# Nanobody substitutions against an Acidovorax surface-adhesin E family protein

Target, a surface-adhesin E family protein from Acidovorax (possibly one domain): MWLTITGDPQSATTDTVEVDATSAMAFESMRMVKLRVNRARPRTGFDGNPYQSYYSTAIVDCTEQKAWHRTLSLFEMPLWRGKMRIADSTEGEGREVSFAEMASNPRDRLIKAACAIALRGS

Starting nanobody, numbered sequentially along the chain: QVQLQESGGGLVQAGGSLRLSCAASGNLSSFFALGWYRQAPGKERELVASIVRDDFTYYADSVKGRFTISRDNAKNTVYLQMNSLKPEDTAVYYCAALKSVRGRIIEVIESNFDYWGQGTQVTVSS

Folding the sequences together gives this model.
């Protein structure tokens, strides 16, 4: 189900990025993929409030090599626990997928993984 | 105007299973989040499980591994499969829906859910 791009999904203190290749959708140069991220330390979200982990449905443009969050479910605790707050950008431009201050910036690996995903058999 | 109706509650022995259903009068795929809450006598209502539009699921720690939320958009119904039931699971269970985020960050908490069912009683005997 979850493919680990970097990190350790069992560790609260490890920066982790995982993608769910089995739920991916493709249309032309676009991919829609589910990902989850854990941060080793608390971070400040785009809304000014803390988070330490999140789920995302991300859109990846394989031609432009860009990715952004369509849906973002933020958690204040690591490992996708505790209170959740959500944002949906279907009515506007989404926020860019970024992994600031991760020891190994997995953005290009995420984009490569998403763009290599074949559709599940129909 | 959306209506939610729970069914499937009842009396069950500890270790048993129940499946709750929540039928919606609106299109389930139009809701951003759907959830099951429960309220035991003398306690505050608590979130049990939720499912977000893209089928991300979230569970309270007390039910993780025992309960499963799912939905069937064709039947316009959300489900809560409850296995390995314990007496502390005894409560009124409510289905709830959150329809719109509209470019805002919304905390997934009781006060932010727009629609609520009437509730169904689950009683787990020891």
């Amino acid at each position: 189900m979850w493919l680990t791009i970097t990190g350790d999904p069992q560790s609260a203190t490890t920066d982790t990025v995982e993608v769910d290749a089995t739920s991916a959708m493709a249309f032309e140069s676009m991919r829609m993929v589910k990902l989850r991220v854990n941060r080793a330390r608390p971070r400040t979200g785009f809304d000014g409030n803390p988070y330490q982990s999140y789920y995302s449905t991300a859109i990846v443009d394989c031609t432009e090599q860009k990715a952004w969050h369509r849906t973002l479910s933020l958690f204040e605790m690591p490992l996708w626990r505790g209170k959740m707050r959500i944002a949906d950008s279907t009515e506007g431009e989404g926020r860019e997928v970024s992994f600031a201050e991760m020891a190994s910036n997995p953005r290009d690996r995420l984009i490569k993984a998403a763009c290599a995903i074949a559709l599940r058999g129909s | 105007q959306v209506q939610l109706q729970e069914s499937g509650g009842g009396l069950v022995q500890a270790g048993g299973s129940l499946r709750l259903s929540c039928a919606a009068s609106g299109n389930l795929s139009s809701f951003f989040a759907l959830g099951w809450y429960r309220q035991a006598p003398g306690k505050e209502r608590e979130l049990v499980a939720s499912i977000v539009r893209d089928d991300f699921t979230y569970y309270a720690d007390s039910v993780k591994g025992r309960f499963t939320i799912s939905r069937d958009n064709a039947k316009n119904t959300v489900y809560l499969q409850m296995n390995s039931l314990k007496p502390e699971d005894t409560a009124v269970y409510y289905c709830a829906a959150l329809k719109s985020v509209r470019g805002r960050i919304i905390e997934v908490i009781e006060s932010n859910f727009d629609y609520w069912g009437q509730g169904t009683q689950v009683t787990v005997s020891s």

The structures and binding effects described here were computed, and only experiments could confirm them.

Design 1. D54G, in the nanobody's CDR2, reduced predicted binding relative to the starting design. The aspartate had hydrogen-bonded to target T57 and T71, formed a salt bridge with target R70 and made a backbone hydrogen bond to target K34. The variant could not be placed reliably, but losing the polar side chain probably removed an anchor. D54 was kept.

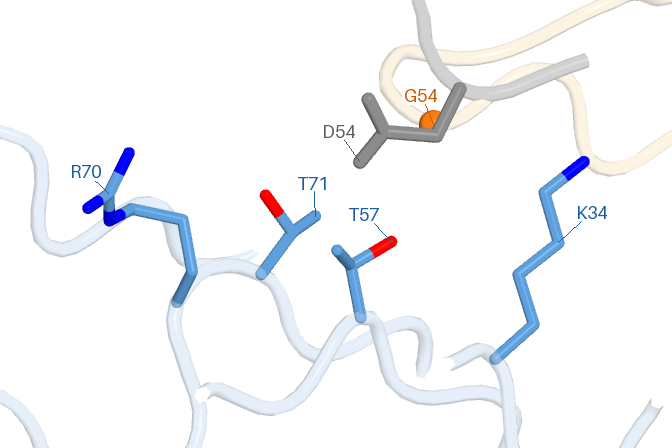
D54G beside target K34, T57, R70 and T71, with the old side chain in gray, the new residue in orange and target residues in blue. Each close-up shows one of several predicted models, with close polar atoms joined by dashes; a bond that most other predictions lack is treated as absent in the text.

Design 2. R102N, in CDR3, scored below the running best and was dropped. The arginine had only grazed target E91, and the variant's binding mode was uncertain. Longer-range attraction between the opposite charges may have mattered, but direct contacts did not explain the result.

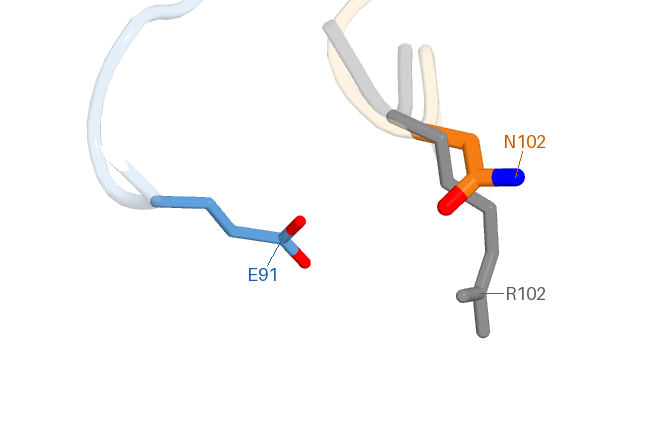
R102N near target E91.

Design 3. D54E was predicted to destabilize the complex and was discarded. No dependable model of the bound variant emerged. Glutamate keeps the charge but adds a methylene group, so this result and D54G suggested that the site around target T57 and T71 suited a polar group with aspartate's particular reach.

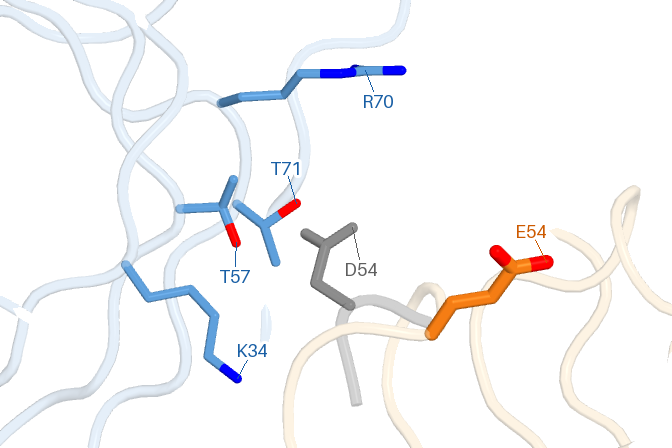
D54E with target K34, T57, R70 and T71.

Design 4. I105M, in CDR3, left predicted binding essentially unchanged. Isoleucine had rested against target F46, D47, R85 and A87. The longer, more flexible methionine also reached target L74 and I86, while nanobody F32 lost contact with target T71. The wider packing brought no net gain, so I105 stayed.

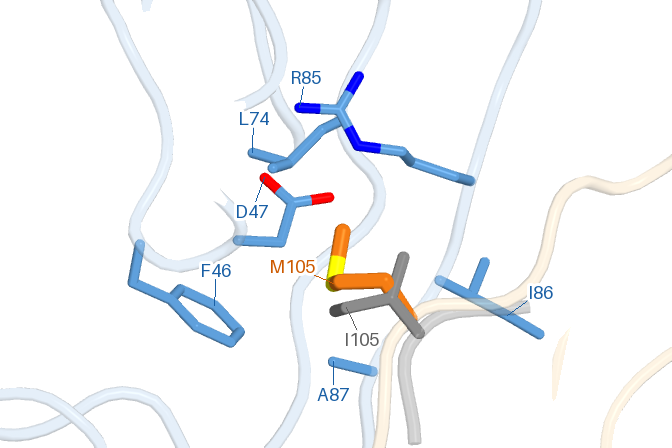
I105M among target F46, D47, L74, R85, I86 and A87.

Design 5. With Y58V, in CDR2, predicted affinity decreased. The tyrosine had lain against target F75 and M84, whose aromatic and sulfur-containing side chains are good partners for a ring. Valine was probably too short to cover this patch, although the variant's placement was too uncertain to tell. Y58 was retained.

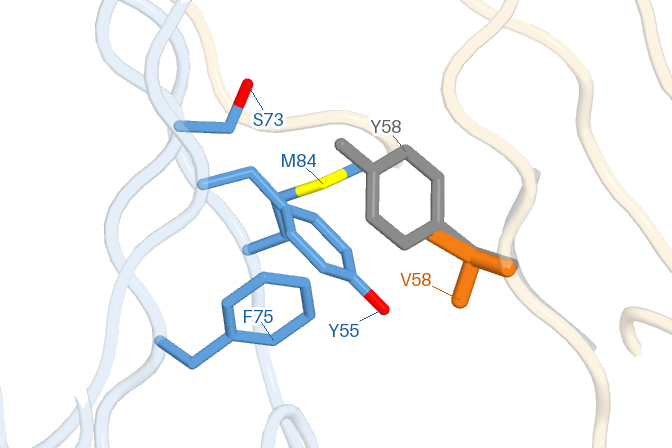
Y58V with target Y55, S73, F75 and M84.

Design 6. F32V, in CDR1, scored level with the running best and was not adopted. Valine preserved the packing against target I86 and D88 but no longer reached target T71, while nanobody I105 gained contact with target I86. A smaller hydrophobic residue appeared sufficient here.

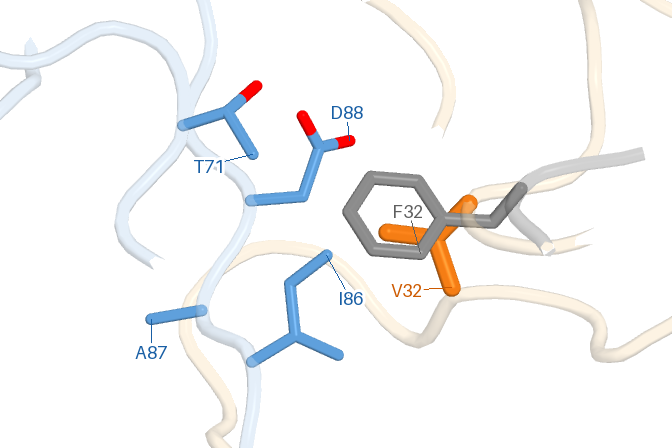
F32V beside target T71, I86, A87 and D88.

Design 7. After F56M, in CDR2, predicted binding was about the same. Methionine kept the ring's contacts with target K34 and Y55 but not S56, and nanobody D54 lost its hydrogen bond to target T71. A flexible nonpolar chain seemed an adequate replacement, but F56 remained.

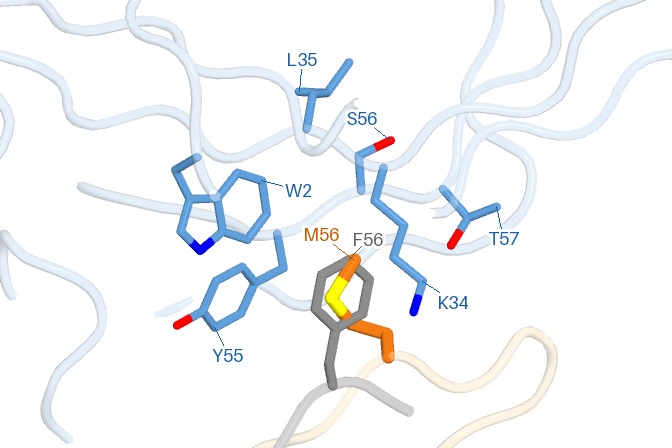
F56M with target W2, K34, L35, Y55, S56 and T57.

Design 8. D55W, in CDR2, gave weaker predicted binding and was set aside. The aspartate had made only marginal contact with target K34, and the variant yielded no trustworthy complex, leaving the cause unclear. Losing a negative charge near the lysine, or crowding the loop with a bulky indole, could have contributed.

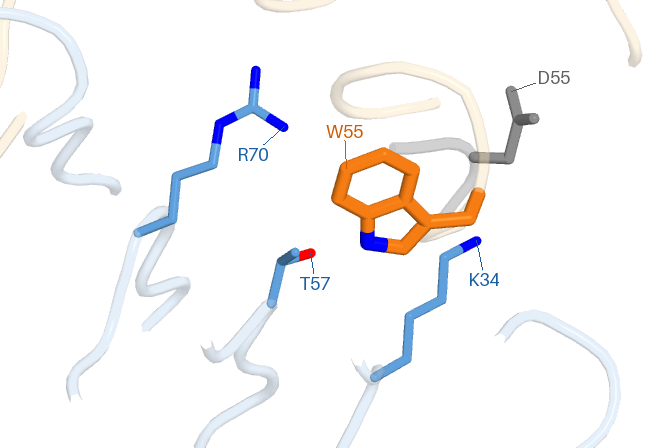
D55W laid onto the earlier design's pose, with target K34, T57 and R70.

Design 9. V101T, in CDR3, greatly improved predicted binding and became the running best. Valine had packed against target I86. Threonine kept that contact, added target A87 and hydrogen-bonded to the backbone of target D88. It resembles valine in shape but carries a hydroxyl, which probably let it engage the backbone without sacrificing fit. Elsewhere, nanobody S100 gained a hydrogen bond to target E91, and nanobody F32 reached target A87. Nanobody D54 gained packing against target T71 but lost its salt bridge to target R70, suggesting that this bridge was dispensable.

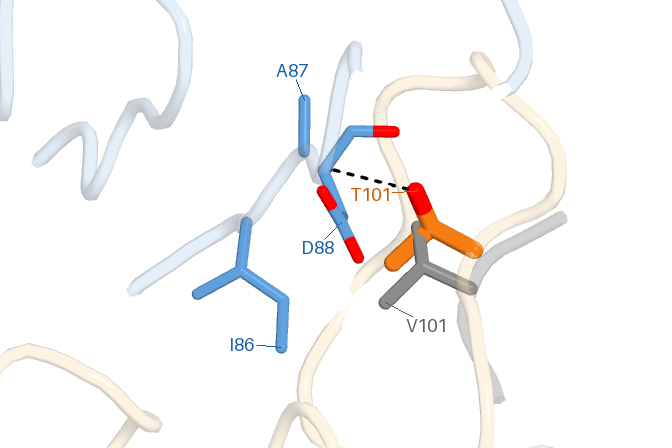
V101T beside target I86, A87 and D88.

Design 10. A33L, in CDR1, increased predicted affinity further and was carried forward with V101T. Alanine had scarcely reached target I86, whereas leucine packed against it, plausibly burying more of that hydrophobic side chain. Nanobody S100 and T101 also gained hydrogen bonds to target D88, so the benefit may have been partly indirect. In exchange, nanobody V52 and D54 lost packing against target I86 and T71, respectively, and nanobody R53 lost its salt bridge to target D88.

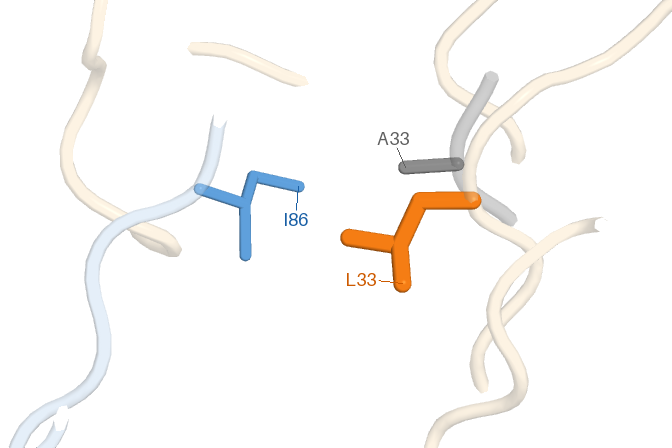
A33L next to target I86.

Design 11. F56M, now on the V101T and A33L background, again left predicted binding about unchanged. Phenylalanine here touched target W2, K34, Y55 and S56, of which methionine retained K34 and Y55. Nanobody F32 and L33 lost contact with target A87 and I86, respectively, but nanobody I105 picked up both, and the salt bridge from nanobody R53 to target D88 returned. These shifts may have cancelled out. F56 was kept.

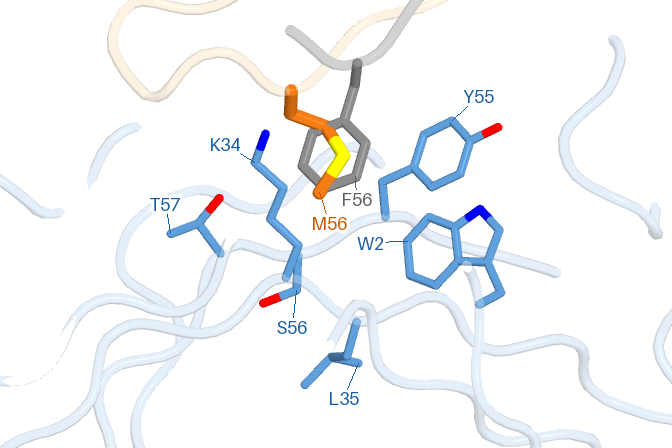
F56M among target W2, K34, L35, Y55, S56 and T57.

Design 12. F56N scored far below the running best and was rejected. Of the ring's partners, asparagine kept only target Y55. Nanobody S100 and T101 also lost hydrogen bonds to target D88, although nanobody R53 regained its salt bridge and nanobody I105 reached target A87. Since methionine had been tolerated, position 56 seemed to need nonpolar bulk more than aromaticity.

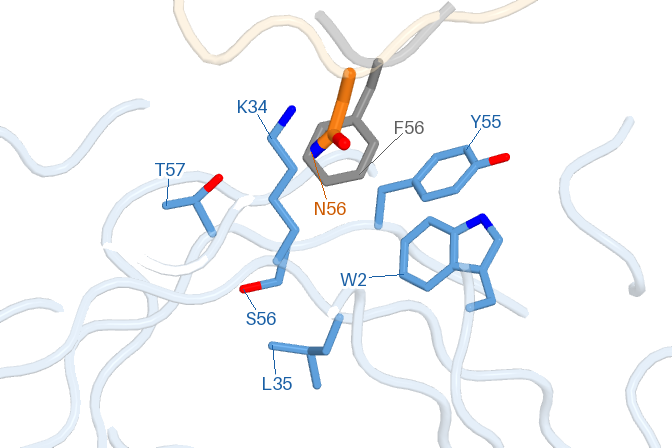
F56N with target W2, K34, L35, Y55, S56 and T57.

Design 13. T101N reduced predicted binding, so threonine stayed. Asparagine hydrogen-bonded to the backbone of target I86 and D88, but gave up threonine's other bonds to D88 and its packing along target I86, A87 and D88. The returning salt bridge from nanobody R53 to target D88 did not compensate. Polarity alone appeared insufficient without threonine's compact, branched shape.

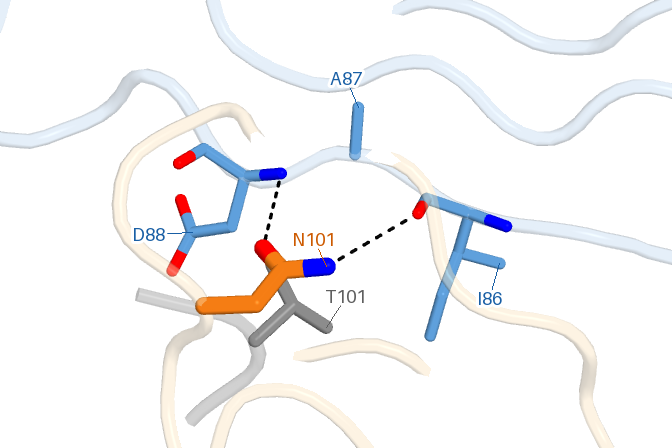
T101N beside target I86, A87 and D88.

Design 14. I106V, in CDR3, made no appreciable difference to predicted affinity and was not retained. Both residues formed the same main-chain hydrogen bond with target I86. That bond does not involve the side chain, which probably explained why trimming a carbon was tolerated.

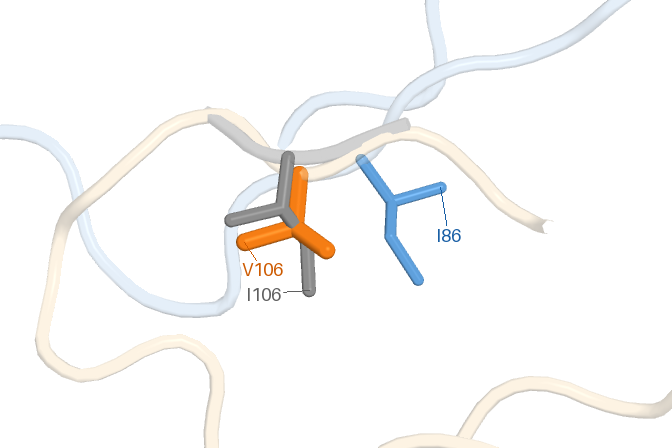
I106V next to target I86.

Design 15. I105L scored about the same as the running best, which stayed in place. Leucine kept isoleucine's contacts with target D47, L74 and R85 and added target F46, I86 and A87. Nanobody E107 came against target R85. Target D88 gained a salt bridge with nanobody R53 and a backbone-to-backbone hydrogen bond with nanobody G103, but lost hydrogen bonds from nanobody S100 and T101. As with methionine, broader packing may have been offset by losses elsewhere.

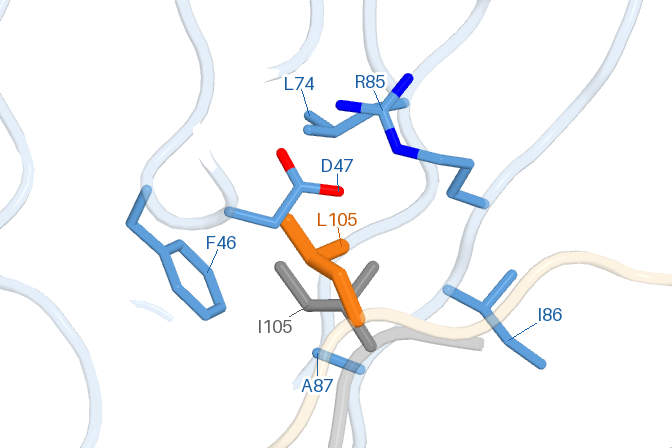
I105L among target F46, D47, L74, R85, I86 and A87.

The best design overall combined A33L and V101T. It scored far above the start, and its interface was predicted with moderate confidence.

Final nanobody: QVQLQESGGGLVQAGGSLRLSCAASGNLSSFFLLGWYRQAPGKERELVASIVRDDFTYYADSVKGRFTISRDNAKNTVYLQMNSLKPEDTAVYYCAALKSTRGRIIEVIESNFDYWGQGTQVTVSS

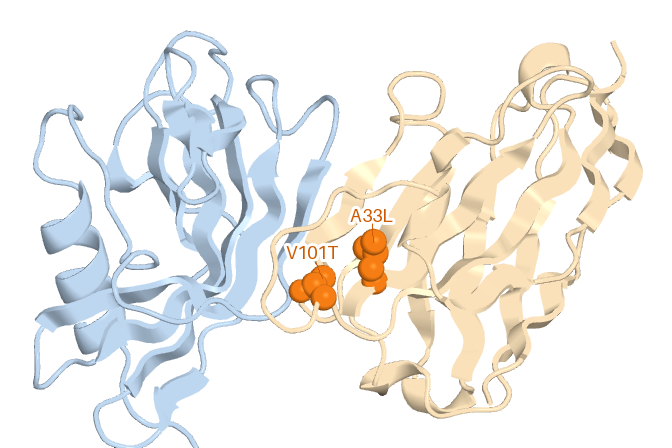
The final complex, with the target in pale blue, the nanobody in pale orange and its substituted side chains, L33 and T101, as orange spheres.

The predictions favored a binder that combined packing with hydrogen bonds along target M84 to D88. On the nanobody, this meant threonine at 101 to do both, leucine at 33 against target I86, and the backbones of 106 and 108 paired with the target strand. In CDR2, they favored aspartate at 54 for target T57 and T71, a large nonpolar residue at 56 against target K34 and Y55, and tyrosine at 58 over target F75 and M84. Nanobody positions 32, 105 and 106 tolerated the hydrophobic alternatives tried, without benefit. The predictions argued against removing or lengthening the binder's side chain at 54, shrinking 58 to valine, placing tryptophan at 55, or using asparagine at 56, 101 or 102.